An arginine projects from a helix of the target, an archaeal PIN domain-containing protein, near a loop that offers lysines, small side chains and exposed backbone. An 84-residue helical minibinder is modelled against this surface.

Target sequence: MNVLLDSSFIISCVRARIDFLSQLEEQGFKVQVPREVLQEMKDLKMRDKTSREDRISIDVALEMFERRKVKKMSIGVESVDDFLIKKGNEGYYIATLDAGIKNRIPNKVVIFSSKDRVGIEGQ

Starting binder sequence: SLYEELLRAARDVLATIKDPDDREDFRGIIATVQSPEYIKERGFRVIEDMFEDIQELGDEELERAFREFRDLHRRVLDEVRRAQ

The predicted pose of the binder on its target:
């Protein structure tokens, strides 16, 4: 099973201290992150208004992806949201907090309301 | 033209990539360099980011092909900037 991560999902997991990579791998997922999502996170870290907690969370996530050798992919010219919807309709799971994306795809990975686990929505 | 050389170098990289996931990754880069918005910095950042990953693989043939593509891309960007 393949899963693509968006930036809000990643940052929220790190802030909640969820080891989402281990949890998703244990569920049989091959985790991938778009390079453009990583760019969004890097740009967010550099904005003046970004909180210290978010900057730290982004740094933690970026370091974790390098250490764990998480597979990266390039979107191209599509928006991140449009690409995630497209891949979600091609059989990928999409890990996102965005209801607009979730409502347009069949296979969703979410942070459960307990805030300690991630997994397939409706399981 | 330099742009035609860039696209040829891109095809050479694609042909040299062994990992199917890395091939799909590079297809996204090809789409970026073919875009009318090519001169924007997005393509440059993604190319350099992928090159760092390629250098870690230890595949000398792929690294050489990717370096040629990346160097051509930098030259295209320089030409666009000089014309502005």
């Amino acid at each position: 099973m393949n899963v693509l991560l968006d930036s809000s999902f990643i940052i929220s997991c790190v802030r909640a201290r969820i080891d989402f990579l281990s949890q998703l791998e244990e569920q049989g997922f091959k985790v991938q992150v778009p390079r453009e999502v990583l760019q969004e996170m890097k740009d967010l870290k550099m904005r003046d208004k970004t909180s210290r907690e978010d900057r730290i969370s982004i740094d933690v996530a970026l370091e974790m992806f390098e250490r764990r050798k998480v597979k990266k992919m390039s979107i191209g010219v599509e928006s991140v949201d449009d690409f995630l919807i497209k891949k979600g309709n091609e059989g990928y799971y999409i890990a996102t907090l965005d209801a607009g994306i979730k409502n347009r795809i069949p296979n969703k990975v979410v942070i459960f309301s307990s805030k300690d686990r991630v997994g397939i929505e409706g399981q | 033209s330099l742009y035609e050389e860039l696209l040829r170098a891109a095809r050479d990289v694609l042909a040299t990539i062994k990992d199917p996931d890395d091939r799909e990754d590079f297809r996204g880069i090809i789409a970026t360099v073919q875009s009318p918005e090519y001169i924007k910095e997005r393509g440059f950042r993604v190319i350099e980011d992928m090159f760092e990953d390629i250098q870690e693989l230890g595949d000398e043939e792929l690294e050489r092909a990717f370096r040629e593509f990346r160097d051509l891309h930098r030259r295209v960007l320089d030409e666009v900037r000089r014309a502005q």

Every structure and outcome here is a computational prediction, untested by experiment.

In the starting design, the binder's Asp25, Asp49 and Asp53 form salt bridges with that arginine, Arg35, while its Val46 and Met50 rest against it. The binder's second helix runs along the target loop. Each trial makes replacements in the best design so far.

Trial 1 makes M50Y in the third helix, where the methionine lies against target Arg35. Computed binding falls sharply, and the starting design stays. The variant has no reliable placement on the target; possibly a rigid ring cannot fit where flexible methionine does.

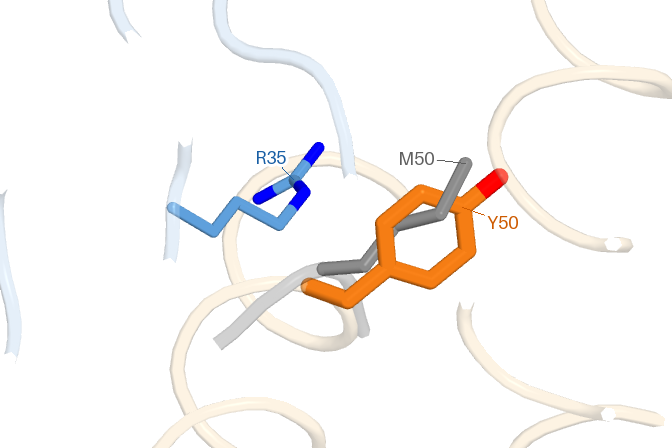
M50Y beside target Arg35, with the old side chain in gray, the new one in orange and the target in blue. The close-ups each come from a single predicted structure, whose polar contacts are dashed; the discussion ignores those that don't recur across predictions.

Trial 2 tests A31E/E68R. The binder's Ala31, in the second helix, grazes target Val77, while its Glu68, in the fourth, has no lasting target contact. The pair outperforms the starting design in silico and is carried forward. The new Glu31 brushes target Ile75, Gly76 and Val77, and the new Arg68 finds no partner. Longer reach toward the loop may help, but the effects cannot be separated here.

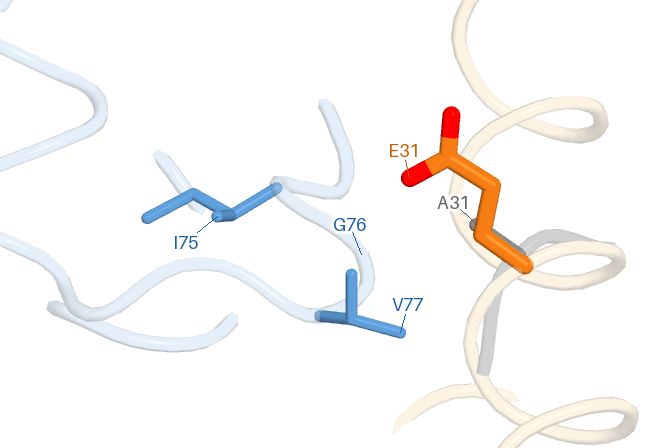
A31E beside target Ile75, Gly76 and Val77.

Trial 3 combines R11E/E31A/M50L/E56K. In the binder, Arg11 of the first helix lies off the interface, Glu31 skims the target loop, and Met50 meets target Arg35. Binder Glu56, in the third helix, pairs with target Lys69 but sits near target Glu66. The set is predicted to weaken binding greatly and is dropped. No dependable complex emerges. Losing Met50 is a plausible cause, given trial 1, but any of the replacements could contribute.

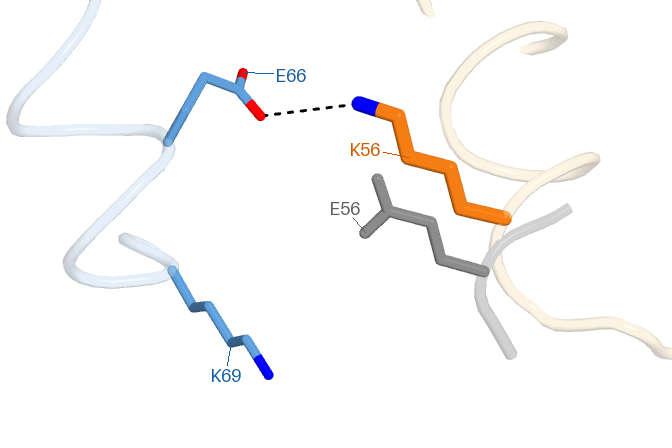
E56K with target Glu66 and Lys69.

Trial 4 makes Q34E at a second-helix position with no stable target contact. Computed binding rises substantially, and the replacement is kept. The glutamate has no steady partner either, but binder Asp21 switches its salt bridge from target Lys30 to Lys71, binder Asp49 settles against target Arg35, and the backbone of binder Asp25 loses a hydrogen bond to target Ser74. Added negative charge may suit this basic patch, although the contacts do not clearly explain so large a gain.

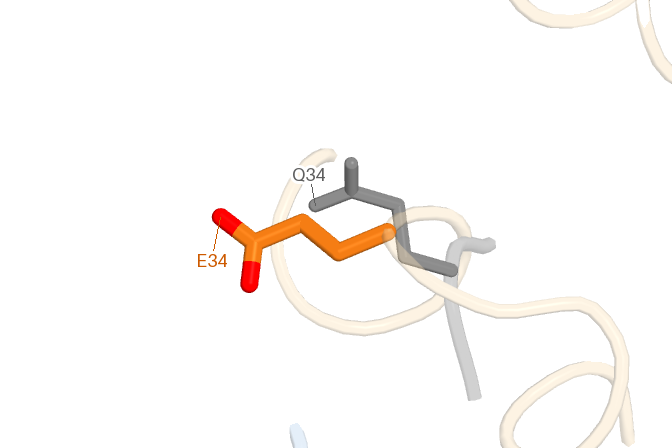
Q34E, with no target residue near enough to be drawn.

Trial 5 tests E31A/G43S. Binder Glu31 now hydrogen-bonds to the backbone of target Val77, whereas binder Gly43, in the third helix, has no regular partner. The variant underperforms in silico and is set aside. Its Ala31 only grazes target Val77, its Ser43 gains no contact, and its Asp49 no longer rests against target Arg35. The lost hydrogen bond could matter, but so could the serine.

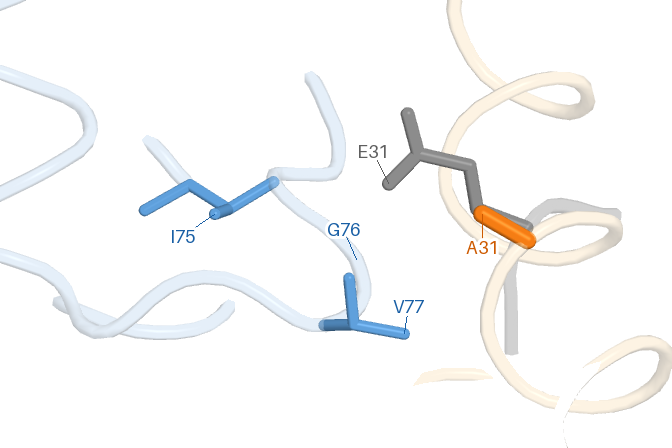
E31A alongside target Ile75, Gly76 and Val77.

Trial 6 makes D49Y in the third helix. The aspartate forms salt bridges with target Arg35 and Lys42, lies against the arginine, and hydrogen-bonds to it through its own backbone. Predicted binding is much weaker, so the aspartate remains. The variant cannot be placed with confidence, which could reflect either lost charge or added bulk.

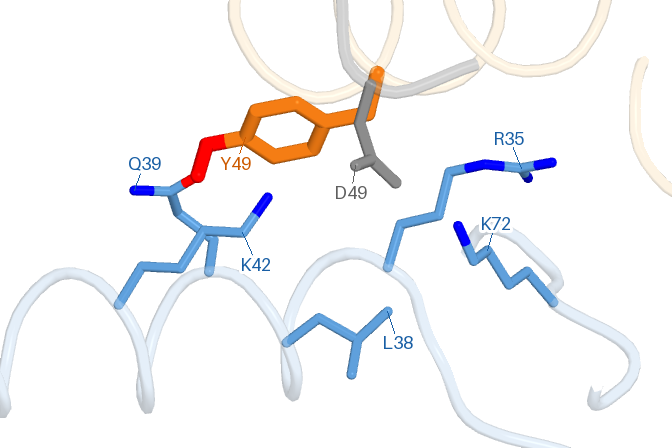
D49Y among target Arg35, Leu38, Gln39, Lys42 and Lys72.

Trial 7 combines I30M/Y38H/I47A/E56K. The binder's Ile30 and Ile47, in the second and third helices, make no persistent target contact. Its loop residue Tyr38 leans on target Val77, and its Glu56 faces the like charge of target Glu66. The combination is predicted to strengthen binding, and all four replacements are carried forward. The new His38 keeps the valine contact, and the new Lys56 forms a salt bridge with target Glu66. Turning repulsion into attraction is the likeliest reason, though it is not isolated. E56K also appeared in trial 3, showing how little a group's outcome says about one member.

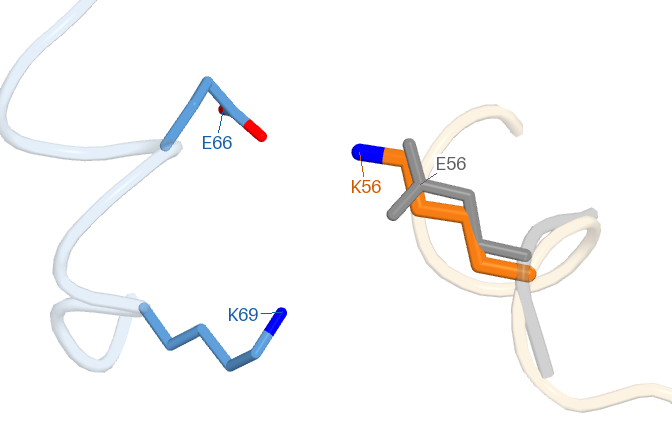
E56K near target Glu66 and Lys69.

Trial 8 makes R45E in the third helix, where the arginine just reaches target Gln39. Computed binding is essentially unchanged, and the replacement is not adopted. The glutamate lies more fully against target Gln39 but approaches target Asp43, so better packing and charge repulsion may cancel.

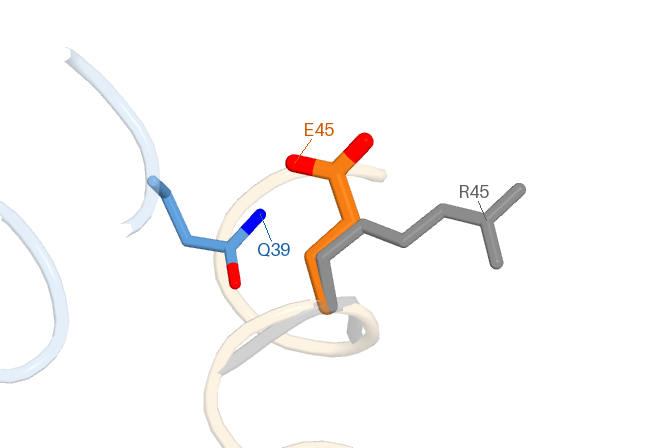
R45E beside target Gln39.

Trial 9 tests D25L/E31A. Binder Asp25, in the second helix, pairs with target Arg35, touches Met73, and hydrogen-bonds to both the side chain and backbone of Ser74. Binder Glu31 lies on target Gly76 and Val77, bonding to the latter's backbone. The pair underperforms by a wide margin in silico and is discarded. The leucine contacts target Lys72 and Met73 without any of the polar bonds, and the alanine scarcely reaches target Val77. Loss of the aspartate's network is a likely cause.

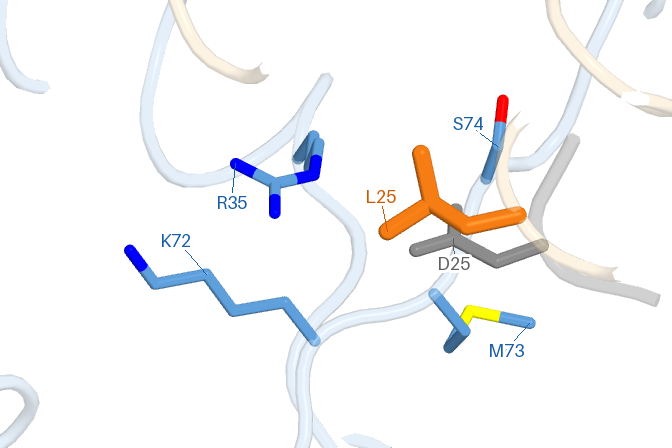
D25L with target Arg35, Lys72, Met73 and Ser74.

Trial 10, D25W/H38M, replaces the same aspartate along with the histidine that rests on target Val77. Computed binding drops steeply, and neither replacement is kept. The tryptophan retains only the contact with target Met73, the new methionine has no steady partner, and binder Glu31 loses its packing against target Val77. Again, nonpolar surface seems a poor substitute for the aspartate's bonds, though H38M may share responsibility.

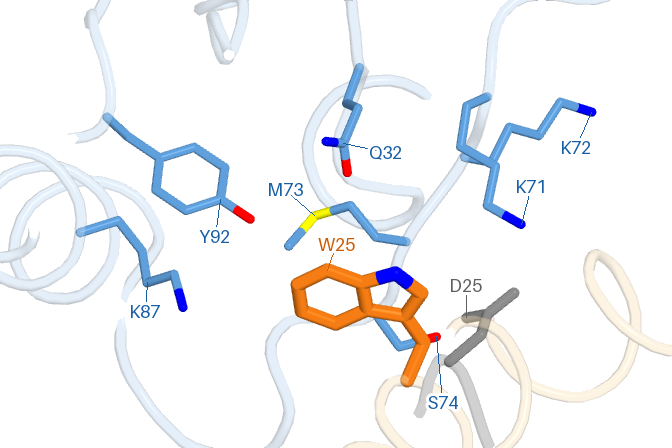
D25W with nearby target residues, including Lys71, Lys72, Met73 and Ser74.

Trial 11, H38L/D49A, replaces that histidine and the aspartate bridging target Arg35 and Lys42. The variant performs about equally in silico, so the best design so far stands. Leucine preserves the contact with target Val77, while alanine gives up the salt bridges but keeps the backbone hydrogen bond to target Arg35. Unless the leucine conceals a loss, the charge at binder position 49 is dispensable, which points to bulk as the problem in trial 6.

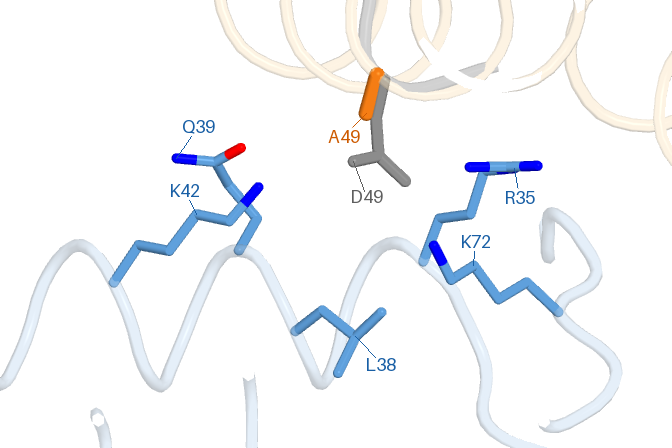
D49A among target Arg35, Leu38, Gln39, Lys42 and Lys72.

Trial 12 makes E31A alone, removing the side chain that lies along target Gly76 and Val77. Computed binding holds about level, and the glutamate is retained. Alanine loses the hydrogen bond and only brushes the valine, so these contacts appear to add little in this design. That points to D25L as the main cause in trial 9 and cautions against blaming E31A alone for trial 5.

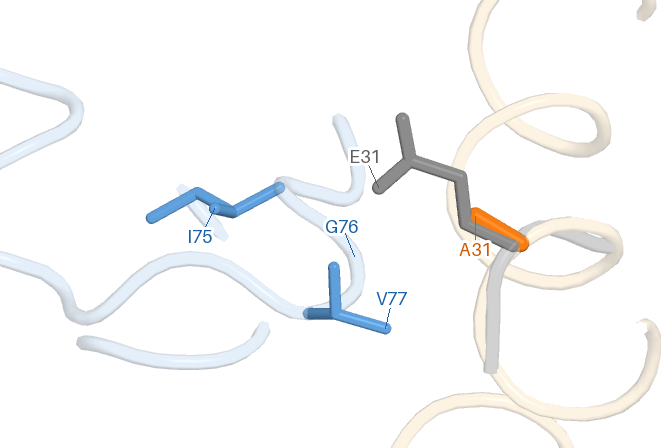
E31A next to target Ile75, Gly76 and Val77.

Trial 13 combines G28M/E31M/R42T/D53Y. On the binder's second helix, Gly28 skims target Ser74 through Gly76, and Glu31 meets the same loop. On its third, Arg42 now has no lasting partner, while Asp53 pairs with target Arg35 and Lys72 near target Glu66. The set is predicted to weaken binding severely and is dropped. With no trustworthy bound arrangement, crowding at the glycine and loss of the aspartate's salt bridges remain only possible reasons.

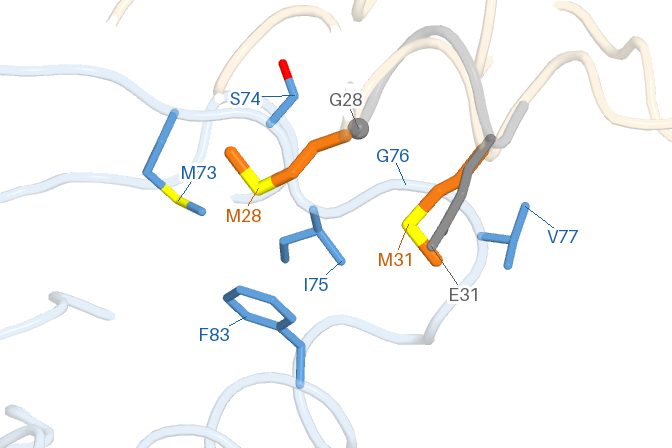
E31M and G28M laid onto the earlier design's pose, beside target Met73 through Val77 and Phe83.

Trial 14 tests D25L/R42L/D49E/M50R. Apart from the unengaged Arg42, all these binder residues contact target Arg35. The variant underperforms heavily in silico and is not kept. Its position on the target is uncertain. D25L is already suspect, and M50R could bring a repelling positive charge beside the target's arginine.

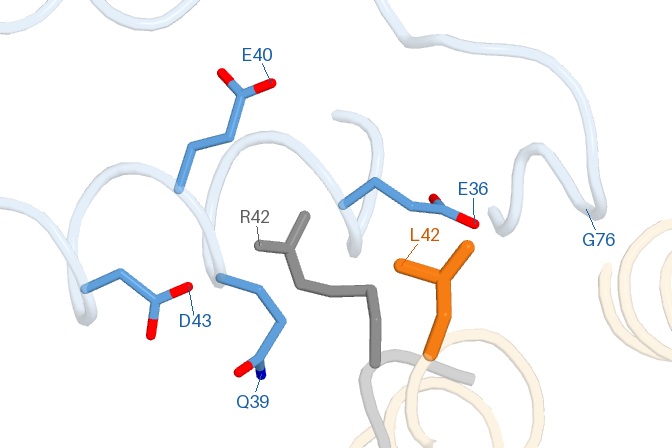
R42L laid onto the earlier design's pose, with target Glu36, Gln39, Glu40, Asp43 and Gly76.

Trial 15 combines D25F/G28A/T32I/R45I. Binder Asp25 links target Arg35 and Ser74, and binder Thr32 rests on target Gly76. The binder's Gly28 and Arg45 lightly touch the target's loop and Gln39, respectively. Computed binding goes far down, and the set is discarded. No reliable complex is available to explain this, though the result fits the other variants lacking Asp25.

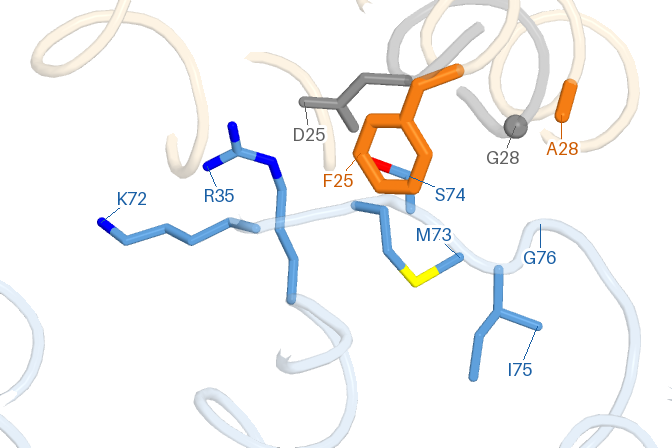
D25F and G28A laid onto the earlier design's pose, with target Arg35 and Lys72 through Gly76.

Trial 16 tests D21W/I29H/E31W/D49E. On the binder's second helix, Asp21 pairs with target Lys71, Ile29 grazes target Ser74, and Glu31 bonds to target Val77. Binder Asp49 engages target Arg35 and Lys42. These replacements are predicted to weaken binding greatly and are not adopted. The new Trp21 contacts target Gln32 and Lys71 and bonds to the backbone of Lys72, but the salt bridge is gone. The new His29 and Trp31 still touch the loop, while Glu49 keeps only the bridge to target Lys42. Lost negative charge and a looser hold on target Arg35 may both contribute.

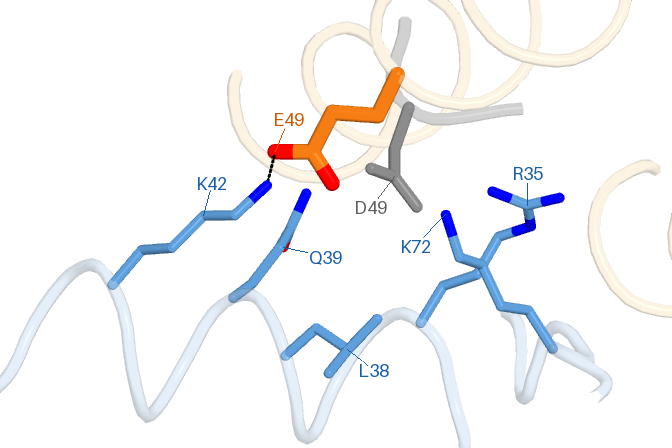
D49E among target Arg35, Leu38, Gln39, Lys42 and Lys72.

The best design overall comes from trial 7. It carries I30M/A31E/Q34E/Y38H/I47A/E56K/E68R and far outperforms the starting design in silico, with a confidently predicted interface.

Final binder sequence: SLYEELLRAARDVLATIKDPDDREDFRGIMETVESPEHIKERGFRVAEDMFEDIQKLGDEELERAFRRFRDLHRRVLDEVRRAQ

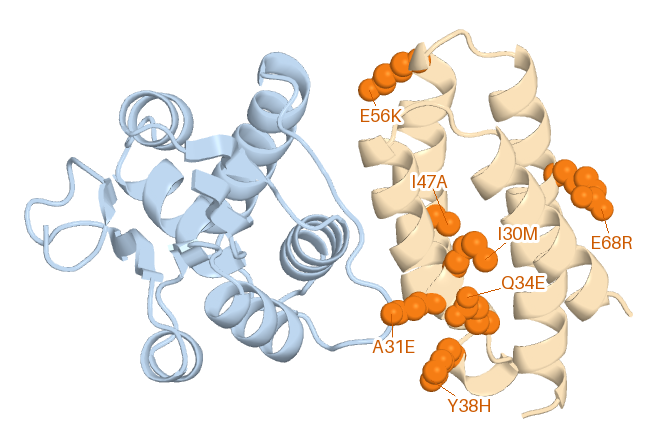
The whole final complex, with the target in pale blue, the binder in pale orange and side chains that differ from the start as orange spheres.

The predictions favor a binder that surrounds target Arg35 with short acidic side chains and modest nonpolar ones. The best-supported binder residues are Asp25, which also bonds to target Ser74, and Met50. The binder's Val46, Asp53 and Asp21 extend this interface, though none is tested alone. Glutamate is favored at binder position 34 despite having no steady contact, and lysine at 56 plausibly complements target Glu66.

Elsewhere in the binder, the predictions tolerate alanine at 31, glutamate at 45, and leucine at 38 together with alanine at 49. They disfavor tyrosine at 49 or 50, and every tested variant that trades the polar bonds of Asp25 for a large hydrophobic side chain.